# Swapping side chains in an antibody against an XRE family regulator

Our target was an XRE family transcriptional regulator from Cyanophyceae: MIDSKPLSTQYINDVLSRQPLEPLEYCQRWVEIPPEERGYRKACIAALAEATALSPRTINDWGANFERRPDHVLHVLRMADMLNQIRKIVLPPDYPQK

We began with this antibody Fv, numbered sequentially along each chain: VH: EVQLVQSGAEVKKPGASVKVSCKASGYNFDLFDIYWVRQAPGQGLEWIGEIYPLDGEINFNEKFKSRATLTVDTSTSTAYLELSSLRSEDTAVYYCARDNYYDYWGQGTLVTVSS VL: DIQMTQSPSSLSASVGDRVTITCKASQNINRRLAWFQQKPGKAPKGLIRSANKLFSGVPSRFSGSGSGTDFTLTISSLQPEDFATYYCQQTNSLPATFGQGTKVEIK

Folding the sequences together gives this model.
Amino acid sequence: MIDSKPLSTQYINDVLSRQPLEPLEYCQRWVEIPPEERGYRKACIAALAEATALSPRTINDWGANFERRPDHVLHVLRMADMLNQIRKIVLPPDYPQK
Amino acid sequence: EVQLVQSGAEVKKPGASVKVSCKASGYNFDLFDIYWVRQAPGQGLEWIGEIYPLDGEINFNEKFKSRATLTVDTSTSTAYLELSSLRSEDTAVYYCARDNYYDYWGQGTLVTVSS
Amino acid sequence: DIQMTQSPSSLSASVGDRVTITCKASQNINRRLAWFQQKPGKAPKGLIRSANKLFSGVPSRFSGSGSGTDFTLTISSLQPEDFATYYCQQTNSLPATFGQGTKVEIK
């Protein structure tokens, strides 16, 4: 359940100041399977591809923890994070989330 | 919707090979492992191996490594299991499945090995 | 290879019964365990992943628990559609081995 994570004051400040967001942190918030489950990294690739519109192969090449990602991706991921939060607030509870 | 549709039943003689197809639709084929499981009549489930279409990485159960080949064709979103040197104990239903957060299986392909 | 042992091999139960099936791993698999249901002539269907997380669309009468080596699938109130064979599978190490199955039959 992705909505179980509380919105801290620090997180709100990071969002408002558009602080960069690392791929692993994005995935910890929005990927639904636990990090310890087999296939977590592959689920992260899928989520990051959706968020950035980059090819899965490009994202896979960023290394095991996506550490070799381009810097501008961090700002794209912050924007995707903000959009995901907005969708949770403004969309009806049963609106399709595909 | 996500679907995995497998090729039809096969009857083979001992020593032959069989190639089972698994056509995926409704999702990005490259992003999710395809794994293969078989079930002999009246028996439990046996994991054969898996392939990741994005980079072609394959993992096998050692029992099958010398006789099994896993491939994908990303242009048709199709995975293949080929099993060679068939024996009567290879008679089973062969399933493909997508390994992920949501569980999806093909309908199964019966392979019968008899003289 | 990690061996998965299910108990019991079979059981008979009535609609409304609470049913418990156990699965034991030969070594620590953390919570990397899934449960599947299979009816005759059909492909398996996933019930639970990560030991206790239900797949989408699975009725809440199904629950899972455990970590390490000992795991349990519980059906709180057995329904007519629940008569099937149940398998556990570990996903910690390759090969991703299955238990031998537990057949749940109508009494």

Every structure and binding outcome here came from computation, not from experiment.

## Serine for heavy Leu31, arginine for heavy Asn59, proline for light Leu94

The first design put serine in place of heavy Leu31, arginine in place of heavy Asn59 and proline in place of light Leu94, and it ranked worse. Neither antibody could be placed reliably on the target, so contacts offered no explanation. The starting design remained the reference, our best so far.

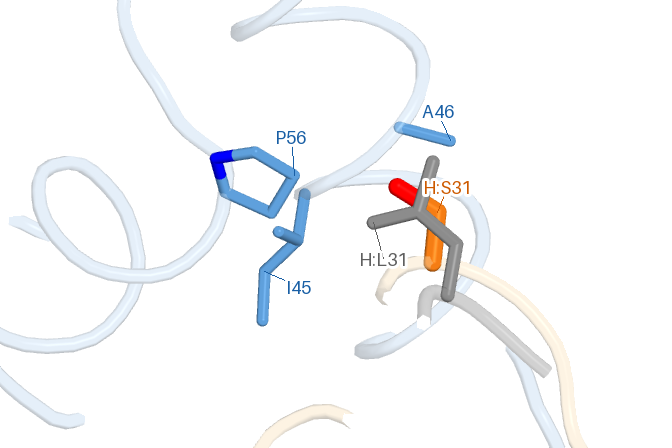
Serine in place of heavy Leu31 near target Ile45, Ala46 and Pro56, with the old side chain gray, the new orange and the target blue. Each close-up shows one of several predicted models, with close polar atoms joined by dashes; only those that persist from model to model count as bonds in the text.

## Aspartate for light Thr91

Aspartate in place of light Thr91, in CDR-L3, scored far above the reference. A credible pose emerged, with the backbone of Asp91 hydrogen-bonded to target Arg38. Threonine has the same backbone, so perhaps what helped was the negative charge near that arginine. This became the reference.

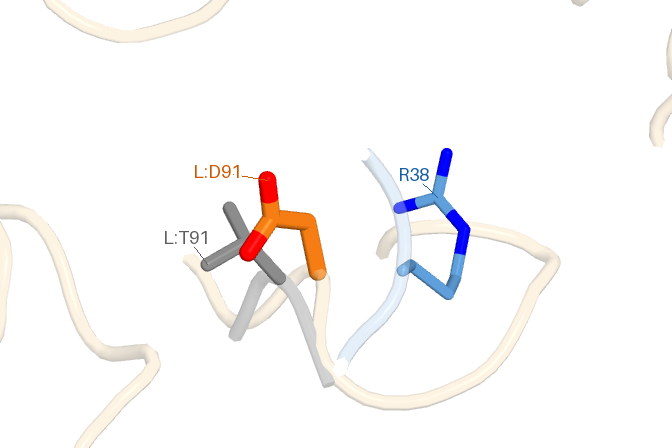
Aspartate in place of light Thr91 beside target Arg38, with the old binder laid onto the new pose.

## Glutamate for heavy Asp30

Glutamate in place of heavy Asp30, in CDR-H1, was predicted to be tolerated, ranking about level. Aspartate had rested against target Pro56, while the longer glutamate reached a salt bridge with target Arg57. It looked like an even trade, and the reference stood.

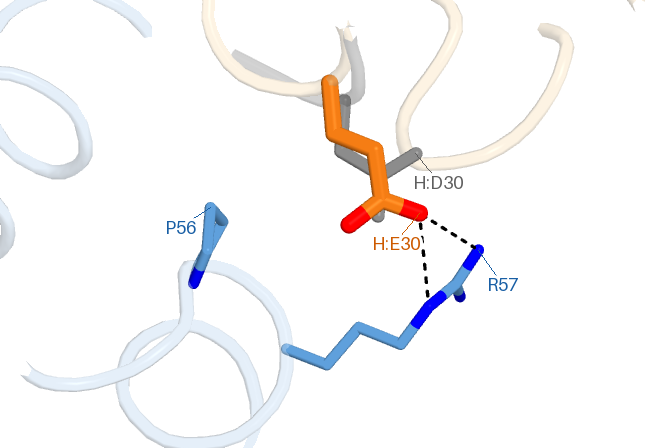
Glutamate in place of heavy Asp30, with target Pro56 and Arg57.

## Glycine for heavy Leu54

With glycine in place of heavy Leu54, in CDR-H2, the design ranked far worse. Leucine had nestled against target Ile45, Pro56, Arg57 and Asn60, its backbone hydrogen-bonded to Arg57. Glycine left no dependable pose, plausibly because it had no side chain to cover that patch.

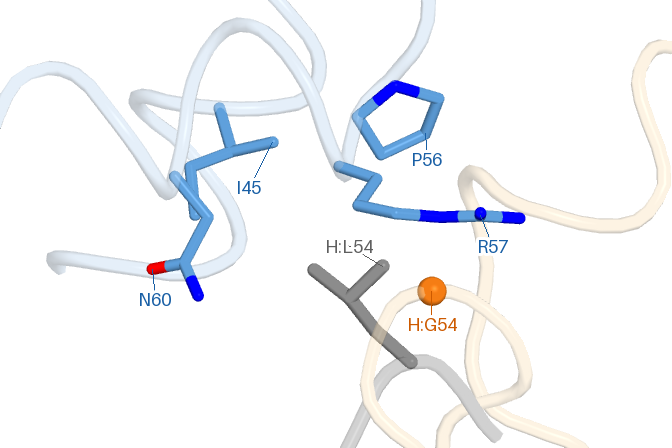
Glycine in place of heavy Leu54, with target Ile45, Pro56, Arg57 and Asn60.

## Arginine for light Asp91

Arginine in place of light Asp91 made a far poorer predicted binder. The reference had its backbone bond to target Arg38 here, but now the whole placement became uncertain. Repulsion between the two arginines would fit both this loss and aspartate's earlier gain.

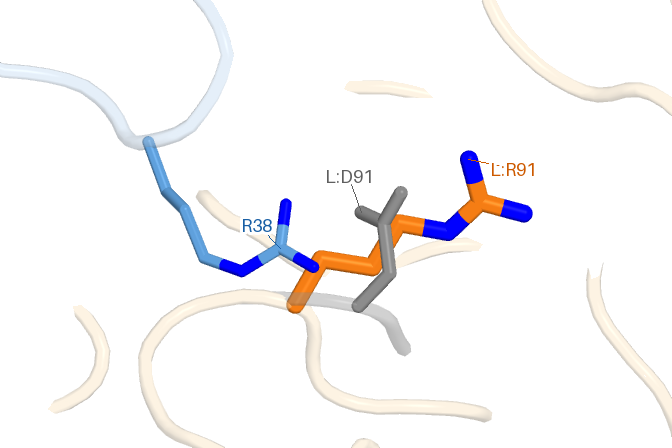
Arginine in place of light Asp91, near target Arg38.

## Serine for heavy Leu54

Serine in place of heavy Leu54 scored far below the reference. Of leucine's partners, it kept only target Pro56. Elsewhere, heavy Asn28 lost target Pro56 and heavy Leu31 lost target Ile45, although heavy Tyr101 gained a hydrogen bond to target Glu32. A small polar group apparently could not replace leucine's greasy bulk.

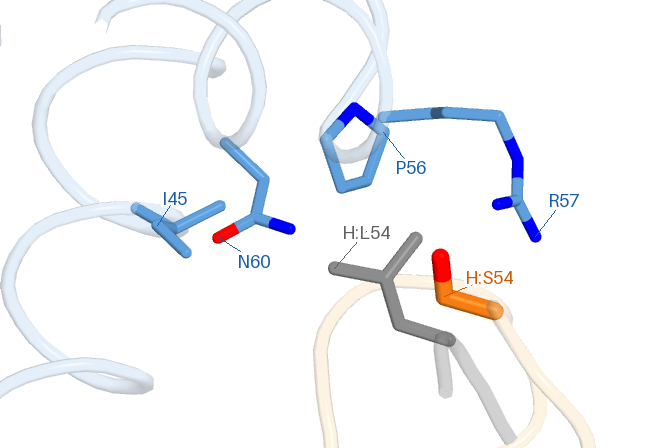
Serine in place of heavy Leu54, with target Ile45, Pro56, Arg57 and Asn60.

## Phenylalanine for light Arg49

What about phenylalanine in place of light Arg49? That framework swap was predicted to be severely damaging. Arginine had formed a salt bridge with target Glu32, which an uncharged ring cannot do, and no convincing pose remained. So even a residue outside the loops seemed to anchor the complex.

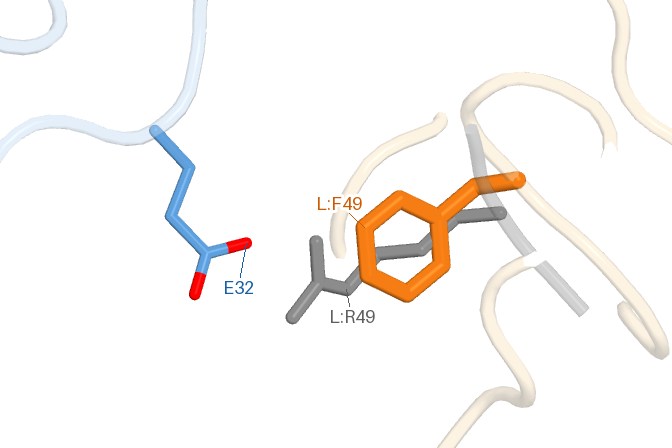
Phenylalanine in place of light Arg49, near target Glu32.

## Arginine for heavy Leu54, phenylalanine for heavy Tyr101, glutamine for light Leu94

Next came arginine in place of heavy Leu54, phenylalanine in place of heavy Tyr101 and glutamine in place of light Leu94, which together ranked far worse. The old residues had touched the target's Pro56 patch, Ile33 and Arg38, respectively. The new pose was unreliable, and we could not single out one swap for blame.

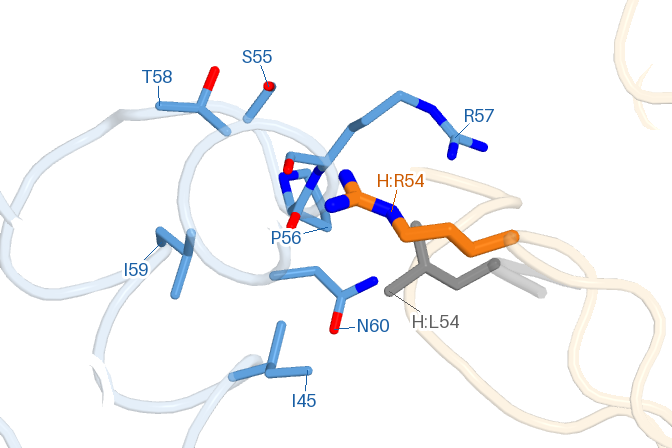
Arginine in place of heavy Leu54, laid onto the earlier pose near target Ile45, Pro56, Arg57 and Asn60.

## Histidine for heavy Asp33

Histidine in place of heavy Asp33, in CDR-H1, gave a much poorer predicted binder. Aspartate had lain against target Lys42 and formed a salt bridge with it. Histidine, bulkier and never normally negative, probably broke that pairing, and the antibody found no settled position.

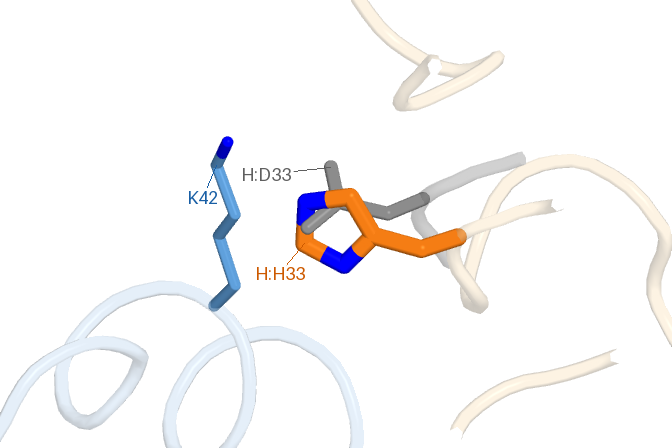
Histidine in place of heavy Asp33, near target Lys42.

## Phenylalanine for heavy Tyr52 and Tyr102, glycine for light Asn92

A design with phenylalanine in place of both heavy Tyr52 and Tyr102, and glycine in place of light Asn92, scored far below the reference. The tyrosines had leaned on target Lys42 and Lys98, respectively, while the asparagine grazed target Arg38. With no trustworthy pose, we could not tell whether the missing hydroxyls or a floppier loop mattered.

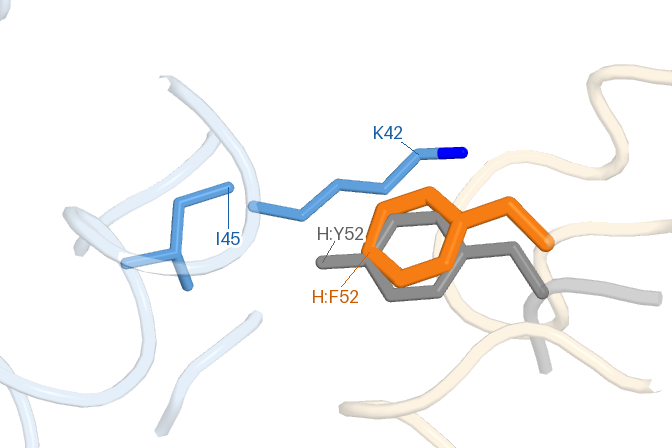
Phenylalanine in place of heavy Tyr52, with target Lys42 and Ile45.

## Arginine for light Asn30

Arginine in place of light Asn30, in CDR-L1, was predicted to be advantageous. Asparagine had only brushed target Glu37, whereas arginine packed against it. Longer reach and opposite charge may both have helped, though no salt bridge appeared. Arg30 joined light Asp91 in the new reference.

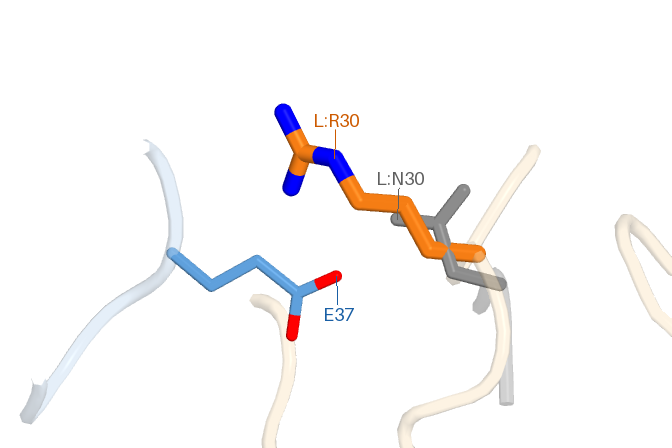
Arginine in place of light Asn30, beside target Glu37.

## Leucine for heavy Asn100

Leucine in place of heavy Asn100, in CDR-H3, scored about the same as that reference. Asparagine had no consistent partner, and leucine reached target Ala43. The added nonpolar contact brought no clear benefit, and the swap was not kept.

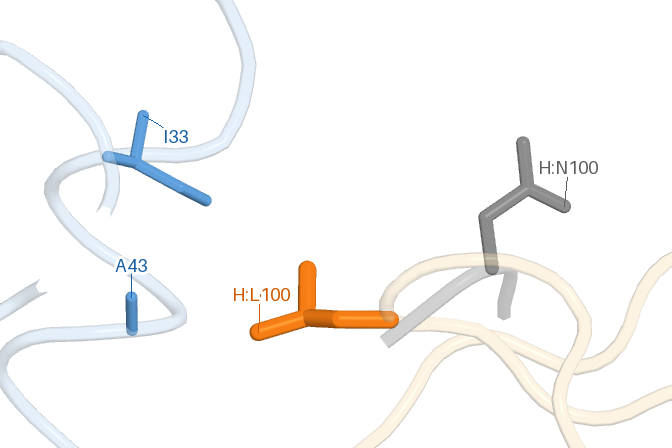
Leucine in place of heavy Asn100 near target Ile33 and Ala43, with the old binder laid onto the new pose.

## Isoleucine for heavy Tyr52, alanine for heavy Leu54, leucine for light Arg32

Isoleucine in place of heavy Tyr52, alanine in place of heavy Leu54 and leucine in place of light Arg32 together ranked far worse. The old heavy residues had covered target Lys42 and the Pro56 patch. Light Arg32 had made a salt bridge to target Glu37 and a hydrogen bond to the backbone of target Arg38, despite the arginines' like charges. No clear pose survived, and any of the swaps could have contributed.

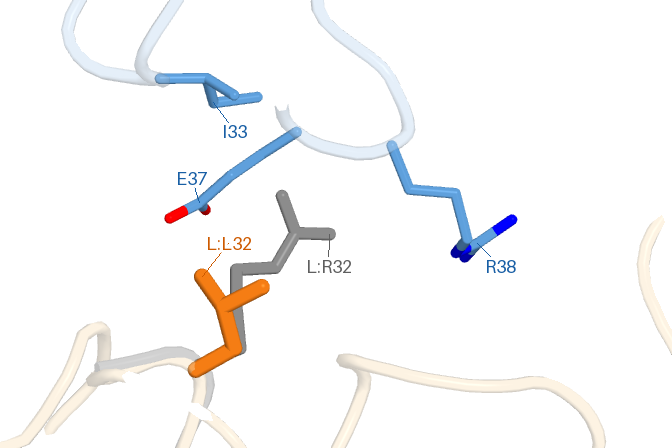
Leucine in place of light Arg32, laid onto the earlier pose near target Ile33, Glu37 and Arg38.

## Tyrosine for light Leu94

Tyrosine in place of light Leu94, in CDR-L3, scored below the reference. Both side chains pressed against target Arg38, and tyrosine even added a hydrogen bond to it. The contacts did not explain the drop.

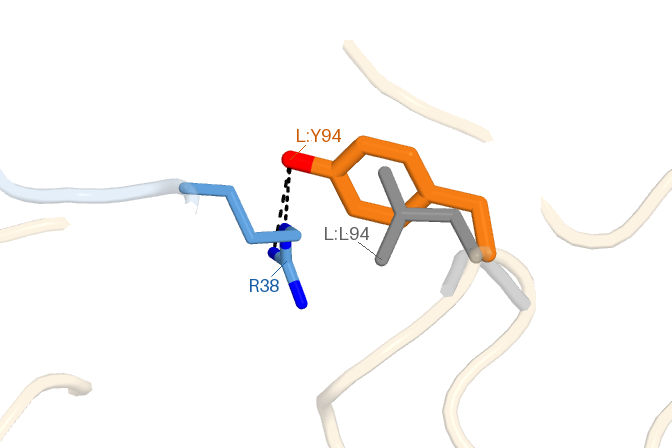
Tyrosine in place of light Leu94, beside target Arg38.

## Glutamate for heavy Asp30, alanine for heavy Leu31, methionine for heavy Leu54

On the heavy chain, glutamate in place of Asp30, alanine in place of Leu31 and methionine in place of Leu54 made a better predicted binder. Glu30 settled onto target Pro56, which aspartate had only skimmed in the current reference. Ala31 kept target Ala46 but gave up Ile45 and Pro56. Met54, still sizeable and nonpolar, retained leucine's contacts except target Ile45.

Farther away, heavy Tyr102 gained contact with target Lys98, light Ser56 hydrogen-bonded to the backbone of target Asp94, and light Asp91 formed a salt bridge with target Arg38. Light Lys53 lost its bridge to target Glu32. No swap could take sole credit, and all three were carried forward.

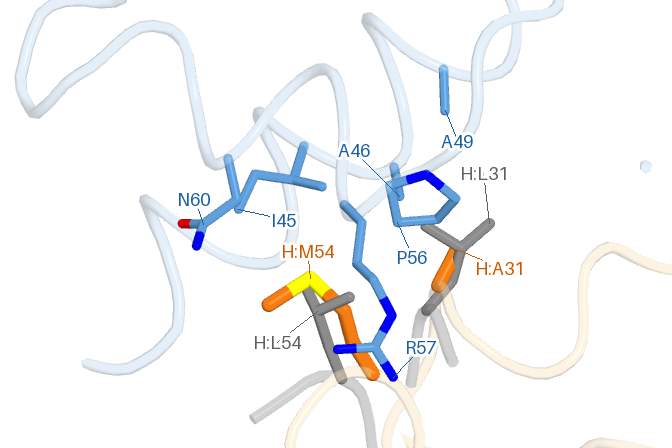
Methionine in place of heavy Leu54 and alanine in place of heavy Leu31, with target Ile45, Ala46, Pro56, Arg57 and Asn60.

## The swaps taken together

That design was the best overall, carrying heavy Glu30, Ala31 and Met54 with light Arg30 and Asp91. It ranked far better than the start and had a confidently predicted interface.

Its sequence was: VH: EVQLVQSGAEVKKPGASVKVSCKASGYNFEAFDIYWVRQAPGQGLEWIGEIYPMDGEINFNEKFKSRATLTVDTSTSTAYLELSSLRSEDTAVYYCARDNYYDYWGQGTLVTVSS VL: DIQMTQSPSSLSASVGDRVTITCKASQNIRRRLAWFQQKPGKAPKGLIRSANKLFSGVPSRFSGSGSGTDFTLTISSLQPEDFATYYCQQDNSLPATFGQGTKVEIK

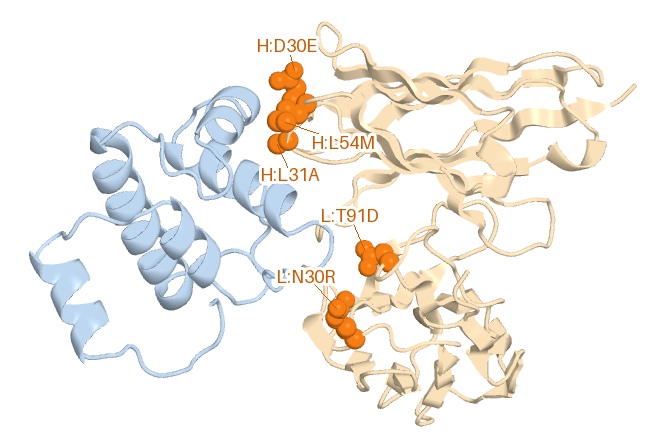
The whole final complex, with the target pale blue, the binder pale orange and side chains that differ from the start as orange spheres.

So what did this target want? The predictions favored complementary charges: acids at light 91 and heavy 33 for target Arg38 and Lys42, and arginines at light 49 and 30 for target Glu32 and Glu37. Heavy Glu50, heavy Glu57 and light Arg32 added salt bridges to target Arg38, Lys42 and Glu37, respectively, though none was tested alone.

They also favored a sizeable nonpolar side chain, leucine or methionine, at heavy 54 against the target's Pro56 patch, and leucine over tyrosine at light 94. Heavy Tyr52, Tyr101 and Tyr102 supplied further packing, but their individual worth remained unresolved. The changes to avoid, by these predictions, were shrinking heavy 54, putting a positive charge at light 91, and removing the charge at heavy 33 or light 49.